Side-chain replacements in a minibinder against a YbaB/EbfC family protein

The surface that the binder covers is mostly helical: a long helix near the target's N-terminus, where hydrophobic side chains lie among charged and polar ones, together with parts of later helices and loops. The target is a YbaB/EbfC family DNA-binding protein from Pseudonocardiaceae, and the sequence used may represent a single domain. The binder is a helical miniprotein of 92 residues that meets it chiefly through its first and third helices.

Target sequence: MTTDPDAMLAGWRQQIDQKMQQAQQLQDAAKAVQVSQTSRDGVVTVTVDHTGNLVGLDLADAVLRKRPAEISGEVLDTLRQAQSKLAERMRDVMQPVTGDDSDTLEAVVTGFRERFPEAENDTAPTCHPAPADDEDDEDGSWMDRRRGF

Starting binder sequence: SVYVDMVMAAAESAIRENKRDALAYVRRELRRDPAKARRVMREVERRFAEVVVNNRRLAEQADARGESIPEVLRRSLYRDAEEIIAYLKRAV

This is the structural model for those sequences.
Amino acid sequence: MTTDPDAMLAGWRQQIDQKMQQAQQLQDAAKAVQVSQTSRDGVVTVTVDHTGNLVGLDLADAVLRKRPAEISGEVLDTLRQAQSKLAERMRDVMQPVTGDDSDTLEAVVTGFRERFPEAENDTAPTCHPAPADDEDDEDGSWMDRRRGF
Amino acid sequence: SVYVDMVMAAAESAIRENKRDALAYVRRELRRDPAKARRVMREVERRFAEVVVNNRRLAEQADARGESIPEVLRRSLYRDAEEIIAYLKRAV
Repeated sequence: MTTDPDAMLAGWRQQIDQKMQQAQQLQDAAKAVQVSQTSRDGVVTVTVDHTGNLVGLDLADAVLRKRPAEISGEVLDTLRQAQSKLAERMRDVMQPVTGDDSDTLEAVVTGFRERFPEAENDTAPTCHPAPADDEDDEDGSWMDRRRGF
Repeated sequence: SVYVDMVMAAAESAIRENKRDALAYVRRELRRDPAKARRVMREVERRFAEVVVNNRRLAEQADARGESIPEVLRRSLYRDAEEIIAYLKRAV
């Protein structure tokens, strides 16, 4: 194979162009990502962007029947759930762009997983006791003065 | 930033391919002078390592300025490629 330096330079430039164009396409696809998550009871919906920042928060009317601590806890839980889905959402969006270049894809997805760790199927157990006595400690804050608001 | 890491992963992929080509060229062209081949290959390795370090710095700067990281690195990698090819023309 003739590999004179000028032919090598031309080939190297083509490789650089291909990889930078792919990187641009990946960056554009990733920056468009948003994840929306709704709480189990449907009252809180959170949207995060590609940086994990909260960019949307929707509260159904039923939220007005909750104590402030319940609202805060539900929002934070929903936010963590949305953030935990970023890495897999990034994989879904990027995979069509990378085609066969799985090394670049895996490097990127690993970076998102390190920043936003995925849930370890903690949300997958379908046999979670729905009627569990998870409201044992509701007496403290809701008893005092939530009515004024 | 994840975007710096994303673009650098792609750049390092191209850099590895280009380095592989450069080392193969040196081995072939200097096959009759193994001592010189080893010296030139060490310098090639040093130059490509420097390309990685310098381009990561440029990527971080571009990210901080809101500039296109892929566009900045494309121009930088073009210059680096030219400089390495010029070295190979002198050394081989």

Nothing here has been tested at the bench, so every structure and every effect on binding is a model's prediction. In each step a script makes one replacement in the best design so far, and the result is compared with that design.

The first step, Y78R in the binder's third helix, performs about as well as the starting design in silico. The tyrosine rests against target R13, I16 and D17 and hydrogen-bonds to D17. Arginine forms a salt bridge with D17, but it leaves I16 and brings a positive charge close to target R13. These effects may cancel, and the tyrosine stays.

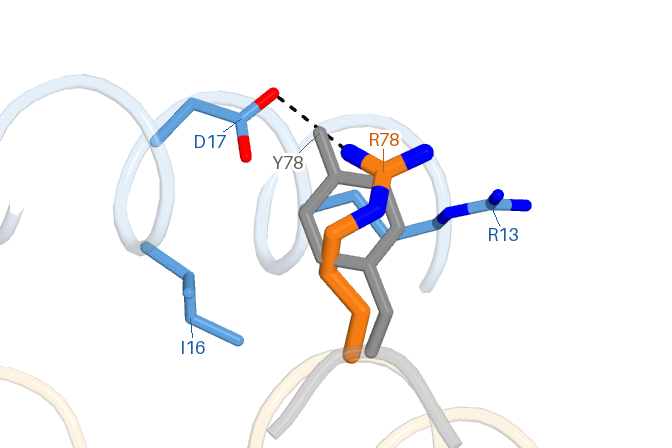
Y78R beside target R13, I16 and D17, with the old side chain in gray, the new one in orange and the target's residues in blue. Dashes in these pictures mark polar contacts in a single prediction; some don't hold up in repeat predictions, and the text doesn't count them.

A14K, in the first helix, also leaves the computed standing unchanged. The alanine touches target I16 and K19, whereas the lysine touches only K19, and binder S13 loses its hold on that same residue. Although binder N18 gains a hydrogen bond to target W12, the longer, charged side chain brings no net benefit and is not kept.

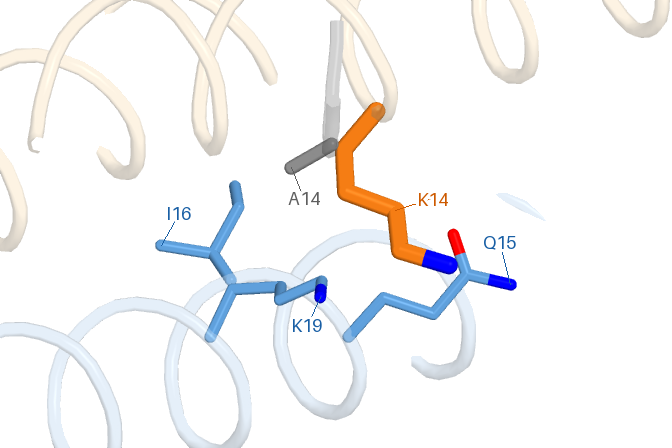
A14K with target Q15, I16 and K19.

With N18Q, one turn further along, the design again draws level in silico. Both amides lie against target W12, so the extra methylene finds no new partner. Nearby, binder A14 loses contact with target I16 and K19, while binder L77 gains target M20. The asparagine is retained.

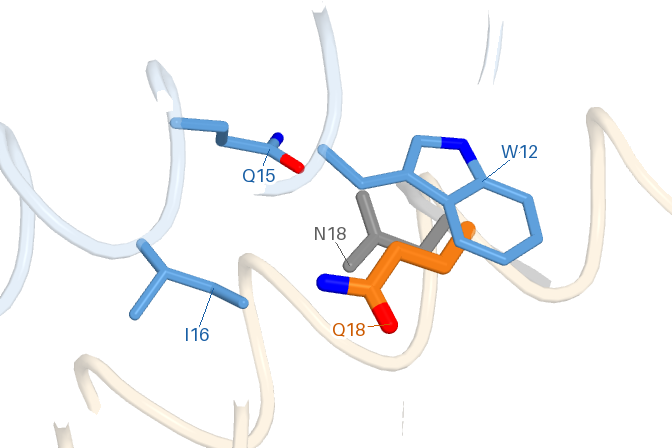
N18Q with target W12, Q15 and I16.

N18I makes no appreciable difference to the prediction either. Isoleucine meets target W12 as asparagine does, though binder F48 no longer reaches that ring. A hydrophobic side chain might seem the natural neighbour for tryptophan, but this position appears to accept polar and nonpolar residues alike. The starting design remains the best so far.

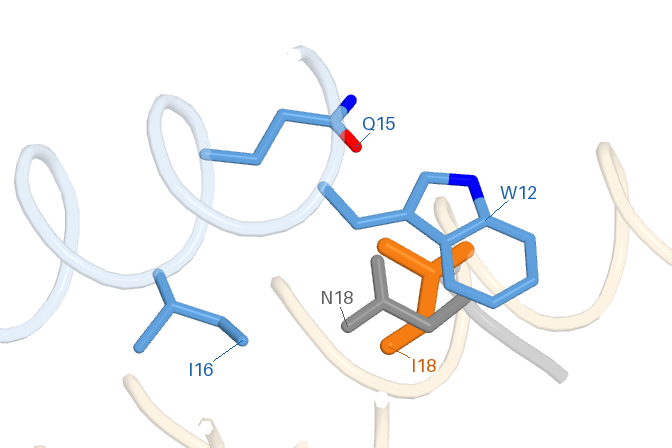
N18I with target W12, Q15 and I16.

A10F, in the first helix, outperforms the starting design in silico. The alanine touches only target K19. The phenylalanine keeps that contact and extends to Q22, A23 and L26 on the same target helix, and to M94, T98 and T104 beyond it. The likely benefit is that a larger side chain occupies a site that alanine leaves mostly vacant. Elsewhere, binder D5 gains a salt bridge with target R115, and binder M6 exchanges target V108 for F112. F10 is carried forward.

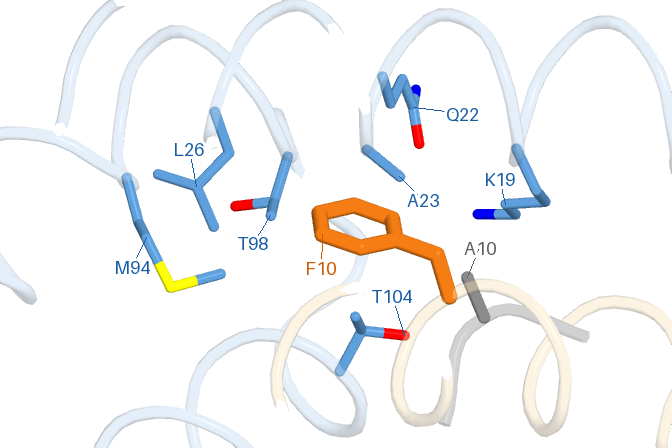
A10F with target K19, Q22, A23, L26, M94, T98 and T104.

P70S, in the third helix, matches the best design so far in silico. The proline ring sits against target M20, A23, Q24 and Q27. Serine retains M20 and makes a hydrogen bond to Q24, which plausibly compensates for the surface given up. Proline stays in place.

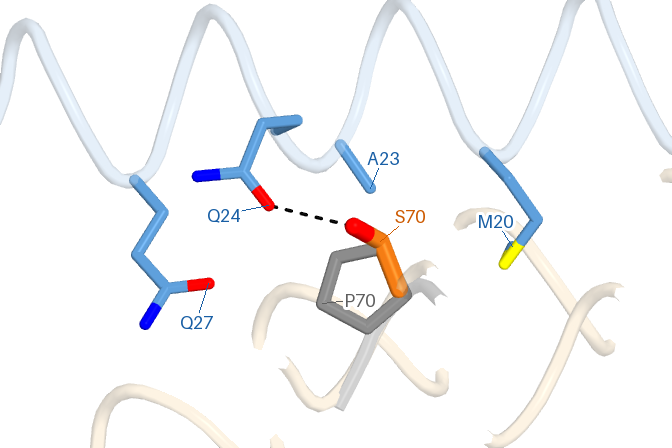
P70S with target M20, A23, Q24 and Q27.

Further along that helix, I85M yields no computed advantage. Isoleucine lies against target P5, L9 and W12, and the more flexible methionine adds M8. Around target W12, binder L88 gains contact while binder D21 loses it. Either hydrophobic side chain seems to serve this nonpolar patch, and the isoleucine is kept.

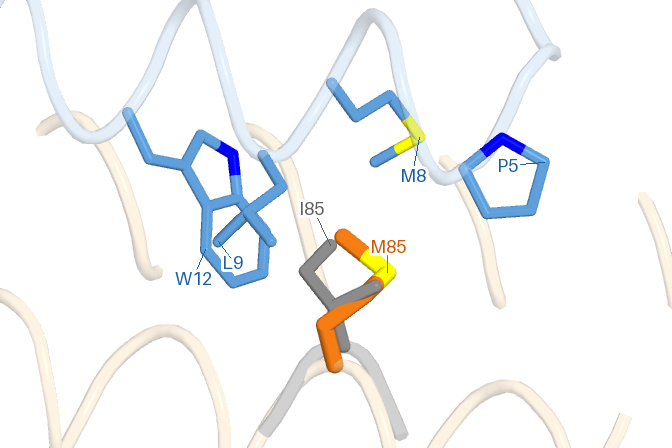
I85M with target P5, M8, L9 and W12.

S13G, in the first helix, underperforms the best design so far in silico. In that design the serine touches target K19 and hydrogen-bonds to target D101 and T104. Glycine makes no lasting contact, and binder F10 also slips away from target M94. Removing the hydroxyl probably costs a polar link to this part of the target, and glycine's low helix propensity may add to the penalty. The serine is retained.

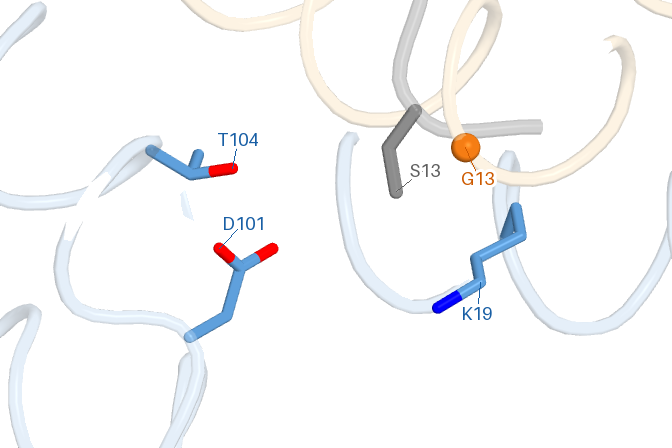
S13G with target K19, D101 and T104.

F10N comes out roughly even with the best design so far in silico. Asparagine gives up the ring's contacts with target L26, M94, T98 and T104, but still touches K19 and A23 and hydrogen-bonds to Q22. The advantage over alanine therefore need not depend on an aromatic ring. Reaching target Q22 and A23, by nonpolar or polar means, may be what matters. F10 remains.

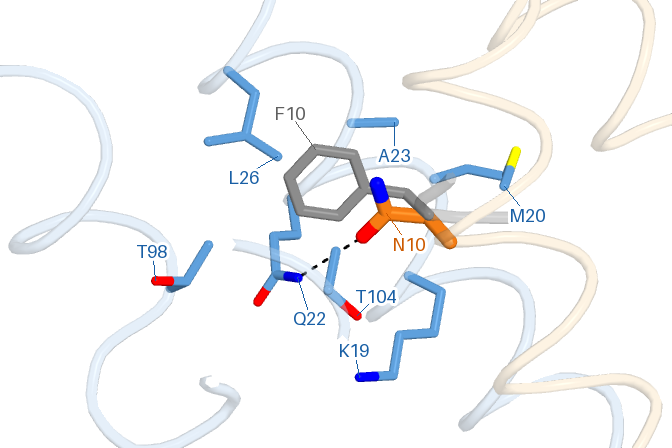
F10N with target K19, M20, Q22, A23, L26, T98 and T104.

Y78A neither outperforms nor underperforms in silico. The tyrosine's contacts with target R13 and D17 disappear, hydrogen bond included, and alanine only grazes I16. Binder R74 settles against target D17 and may partly make up the loss. Taken with Y78R, this suggests that the position contributes less than its contacts imply. The replacement is not adopted.

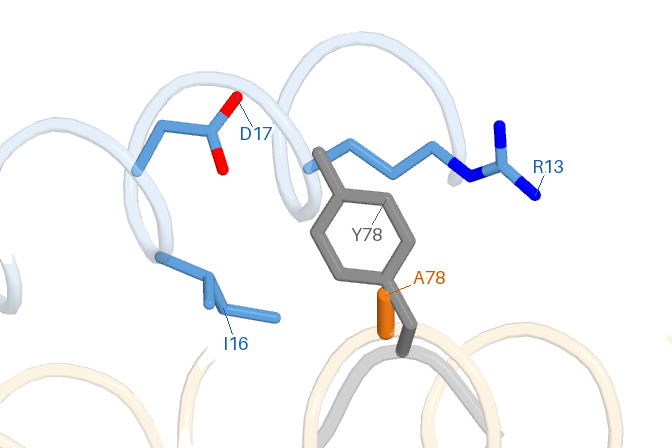
Y78A with target R13, I16 and D17.

Y3D, near the start of the first helix, outperforms the best design so far in silico. The tyrosine leans on target Q27 and H50 and hydrogen-bonds to H50. Aspartate keeps only a hydrogen bond to H50, while binder V2 gains contact with target T51. A shorter side chain may let this end of the helix sit closer to the target loop, and aspartate generally suits a helix N-terminus, but the contacts alone do not settle the cause. D3 is carried forward alongside F10.

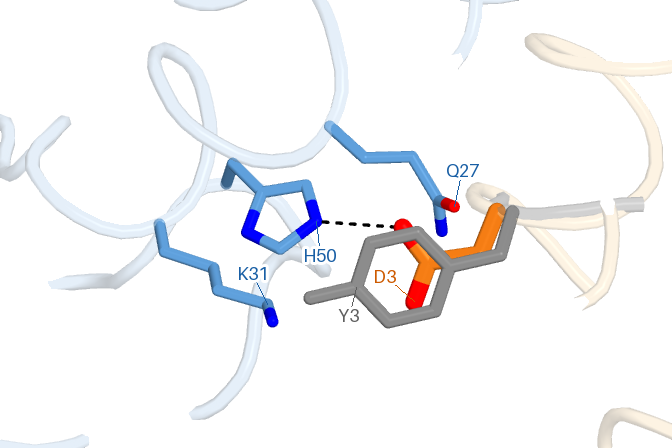
Y3D with target Q27, K31 and H50.

A11F, also in the first helix, underperforms this new design in silico. The alanine just brushes target M20. Phenylalanine makes fuller contact with it, but binder V7 loses M20, binder S13 no longer rests on target K19, and binder A14 loses target I16. The added bulk seems to gain one contact by disturbing its neighbours, and the alanine stays.

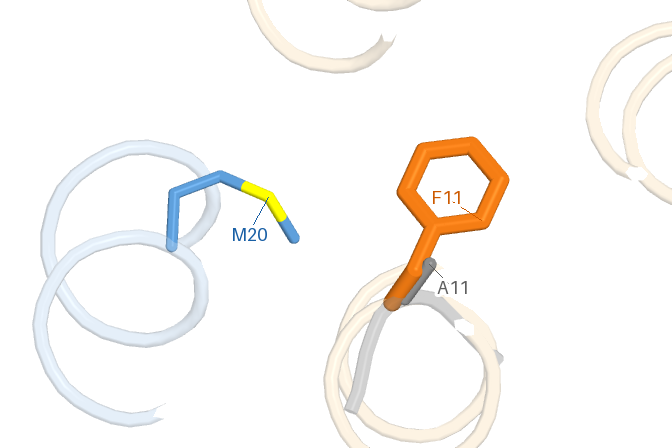
A11F with target M20.

For D5Q, in the same helix, the predicted performance is essentially unchanged. The aspartate forms a salt bridge with target R115, whereas neutral glutamine only skims target G111 and R115. Binder S13 also loses its hydrogen bond to target D101, and binder R74 its salt bridge with target D17. These polar links appear dispensable here, though nothing is gained by losing them, and D5 is kept.

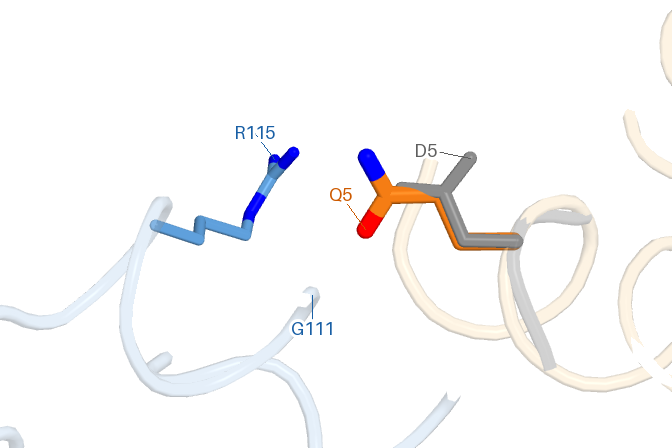
D5Q with target G111 and R115.

L88A, near the end of the third helix, holds level in silico. The leucine makes only glancing contact with target M8 and W12, and alanine has no persistent partner. Binder A81 gains target W12 as binder I85 loses target P5. The position seems peripheral to the interface, and the leucine is left as it is.

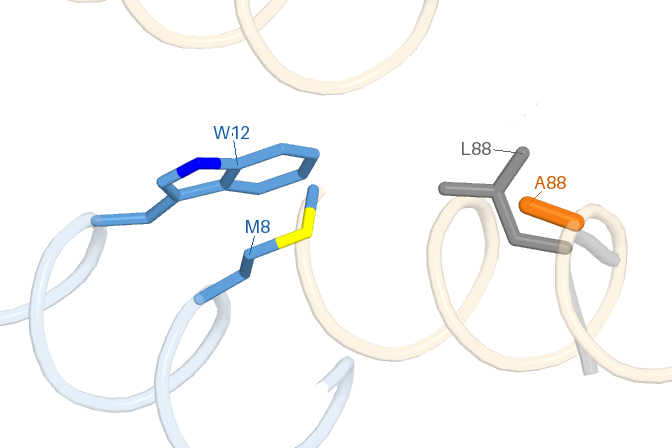
L88A with target M8 and W12.

A11K underperforms the best design so far in silico. Like alanine, the lysine scarcely meets target M20, while binder S13 loses its hydrogen bond to target T104 and binder A14 parts from target I16. An aromatic and a charged residue have now both fared worse here, each unsettling binder S13 and A14, which points to size as the likely problem. Alanine is again retained.

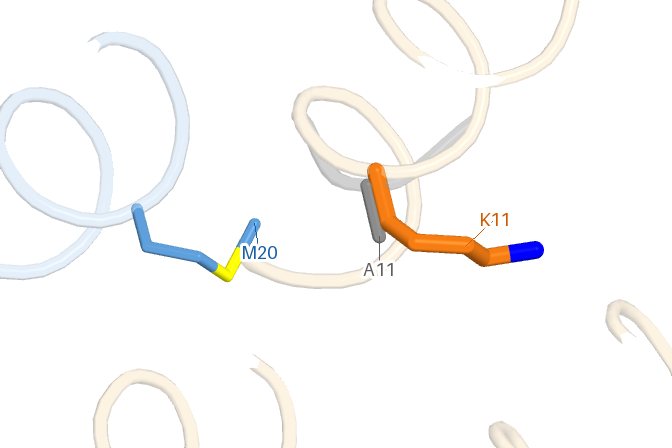
A11K with target M20.

L77M, in the third helix, performs on a par with the best design so far in silico. Leucine contacts target I16, and methionine reaches both I16 and M20, while binder A14 picks up target Q15. As at binder position 85, exchanging one hydrophobic residue for another widens the contact without a predicted gain. The leucine stays.

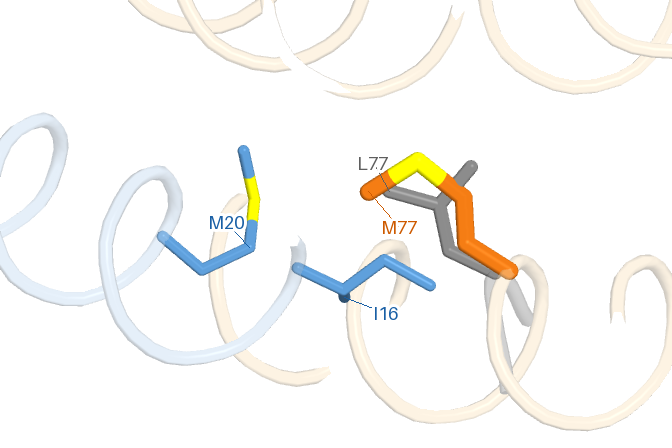
L77M with target I16 and M20.

The best design overall carries A10F and Y3D. It far outperforms the starting design in silico, and its interface is predicted with confidence.

Final binder sequence: SVDVDMVMAFAESAIRENKRDALAYVRRELRRDPAKARRVMREVERRFAEVVVNNRRLAEQADARGESIPEVLRRSLYRDAEEIIAYLKRAV

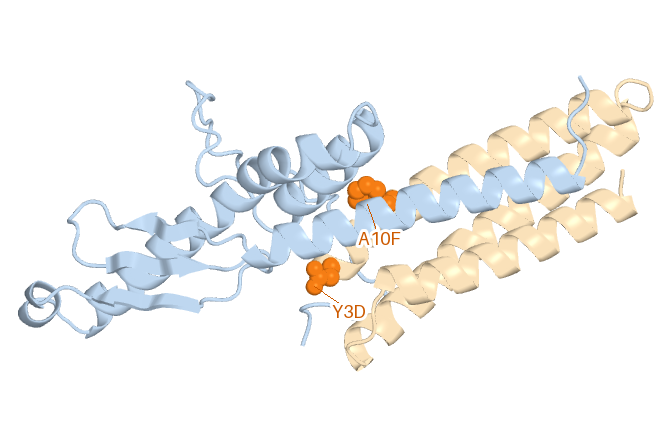
The whole final complex, with the target in pale blue, the binder in pale orange and the side chains that differ from the start as orange spheres.

The predictions favor a binder whose first helix fits closely along the target, with the clearest preferences at positions 3, 10, 11 and 13. Binder position 10 does best with a side chain that reaches target Q22 and A23: phenylalanine also extends toward L26 and M94, but asparagine serves about equally. Position 3 prefers a short aspartate to tyrosine for hydrogen bonding to target H50. Position 13 benefits from a serine hydroxyl facing target D101 and T104, and position 11 from a small alanine beside target M20.

The rest of the modelled interface covers target W12 with binder N18, D21, A22, F48, I84 and I85, and target I16 and M20 with the third helix. Hydrophobic side chains suit binder positions 77 and 85, while positions 5, 14, 18, 70, 78 and 88 tolerate the replacements tried. The predictions argue against glycine at binder position 13, large residues at position 11, and counting on an added contact or salt bridge alone to improve a design.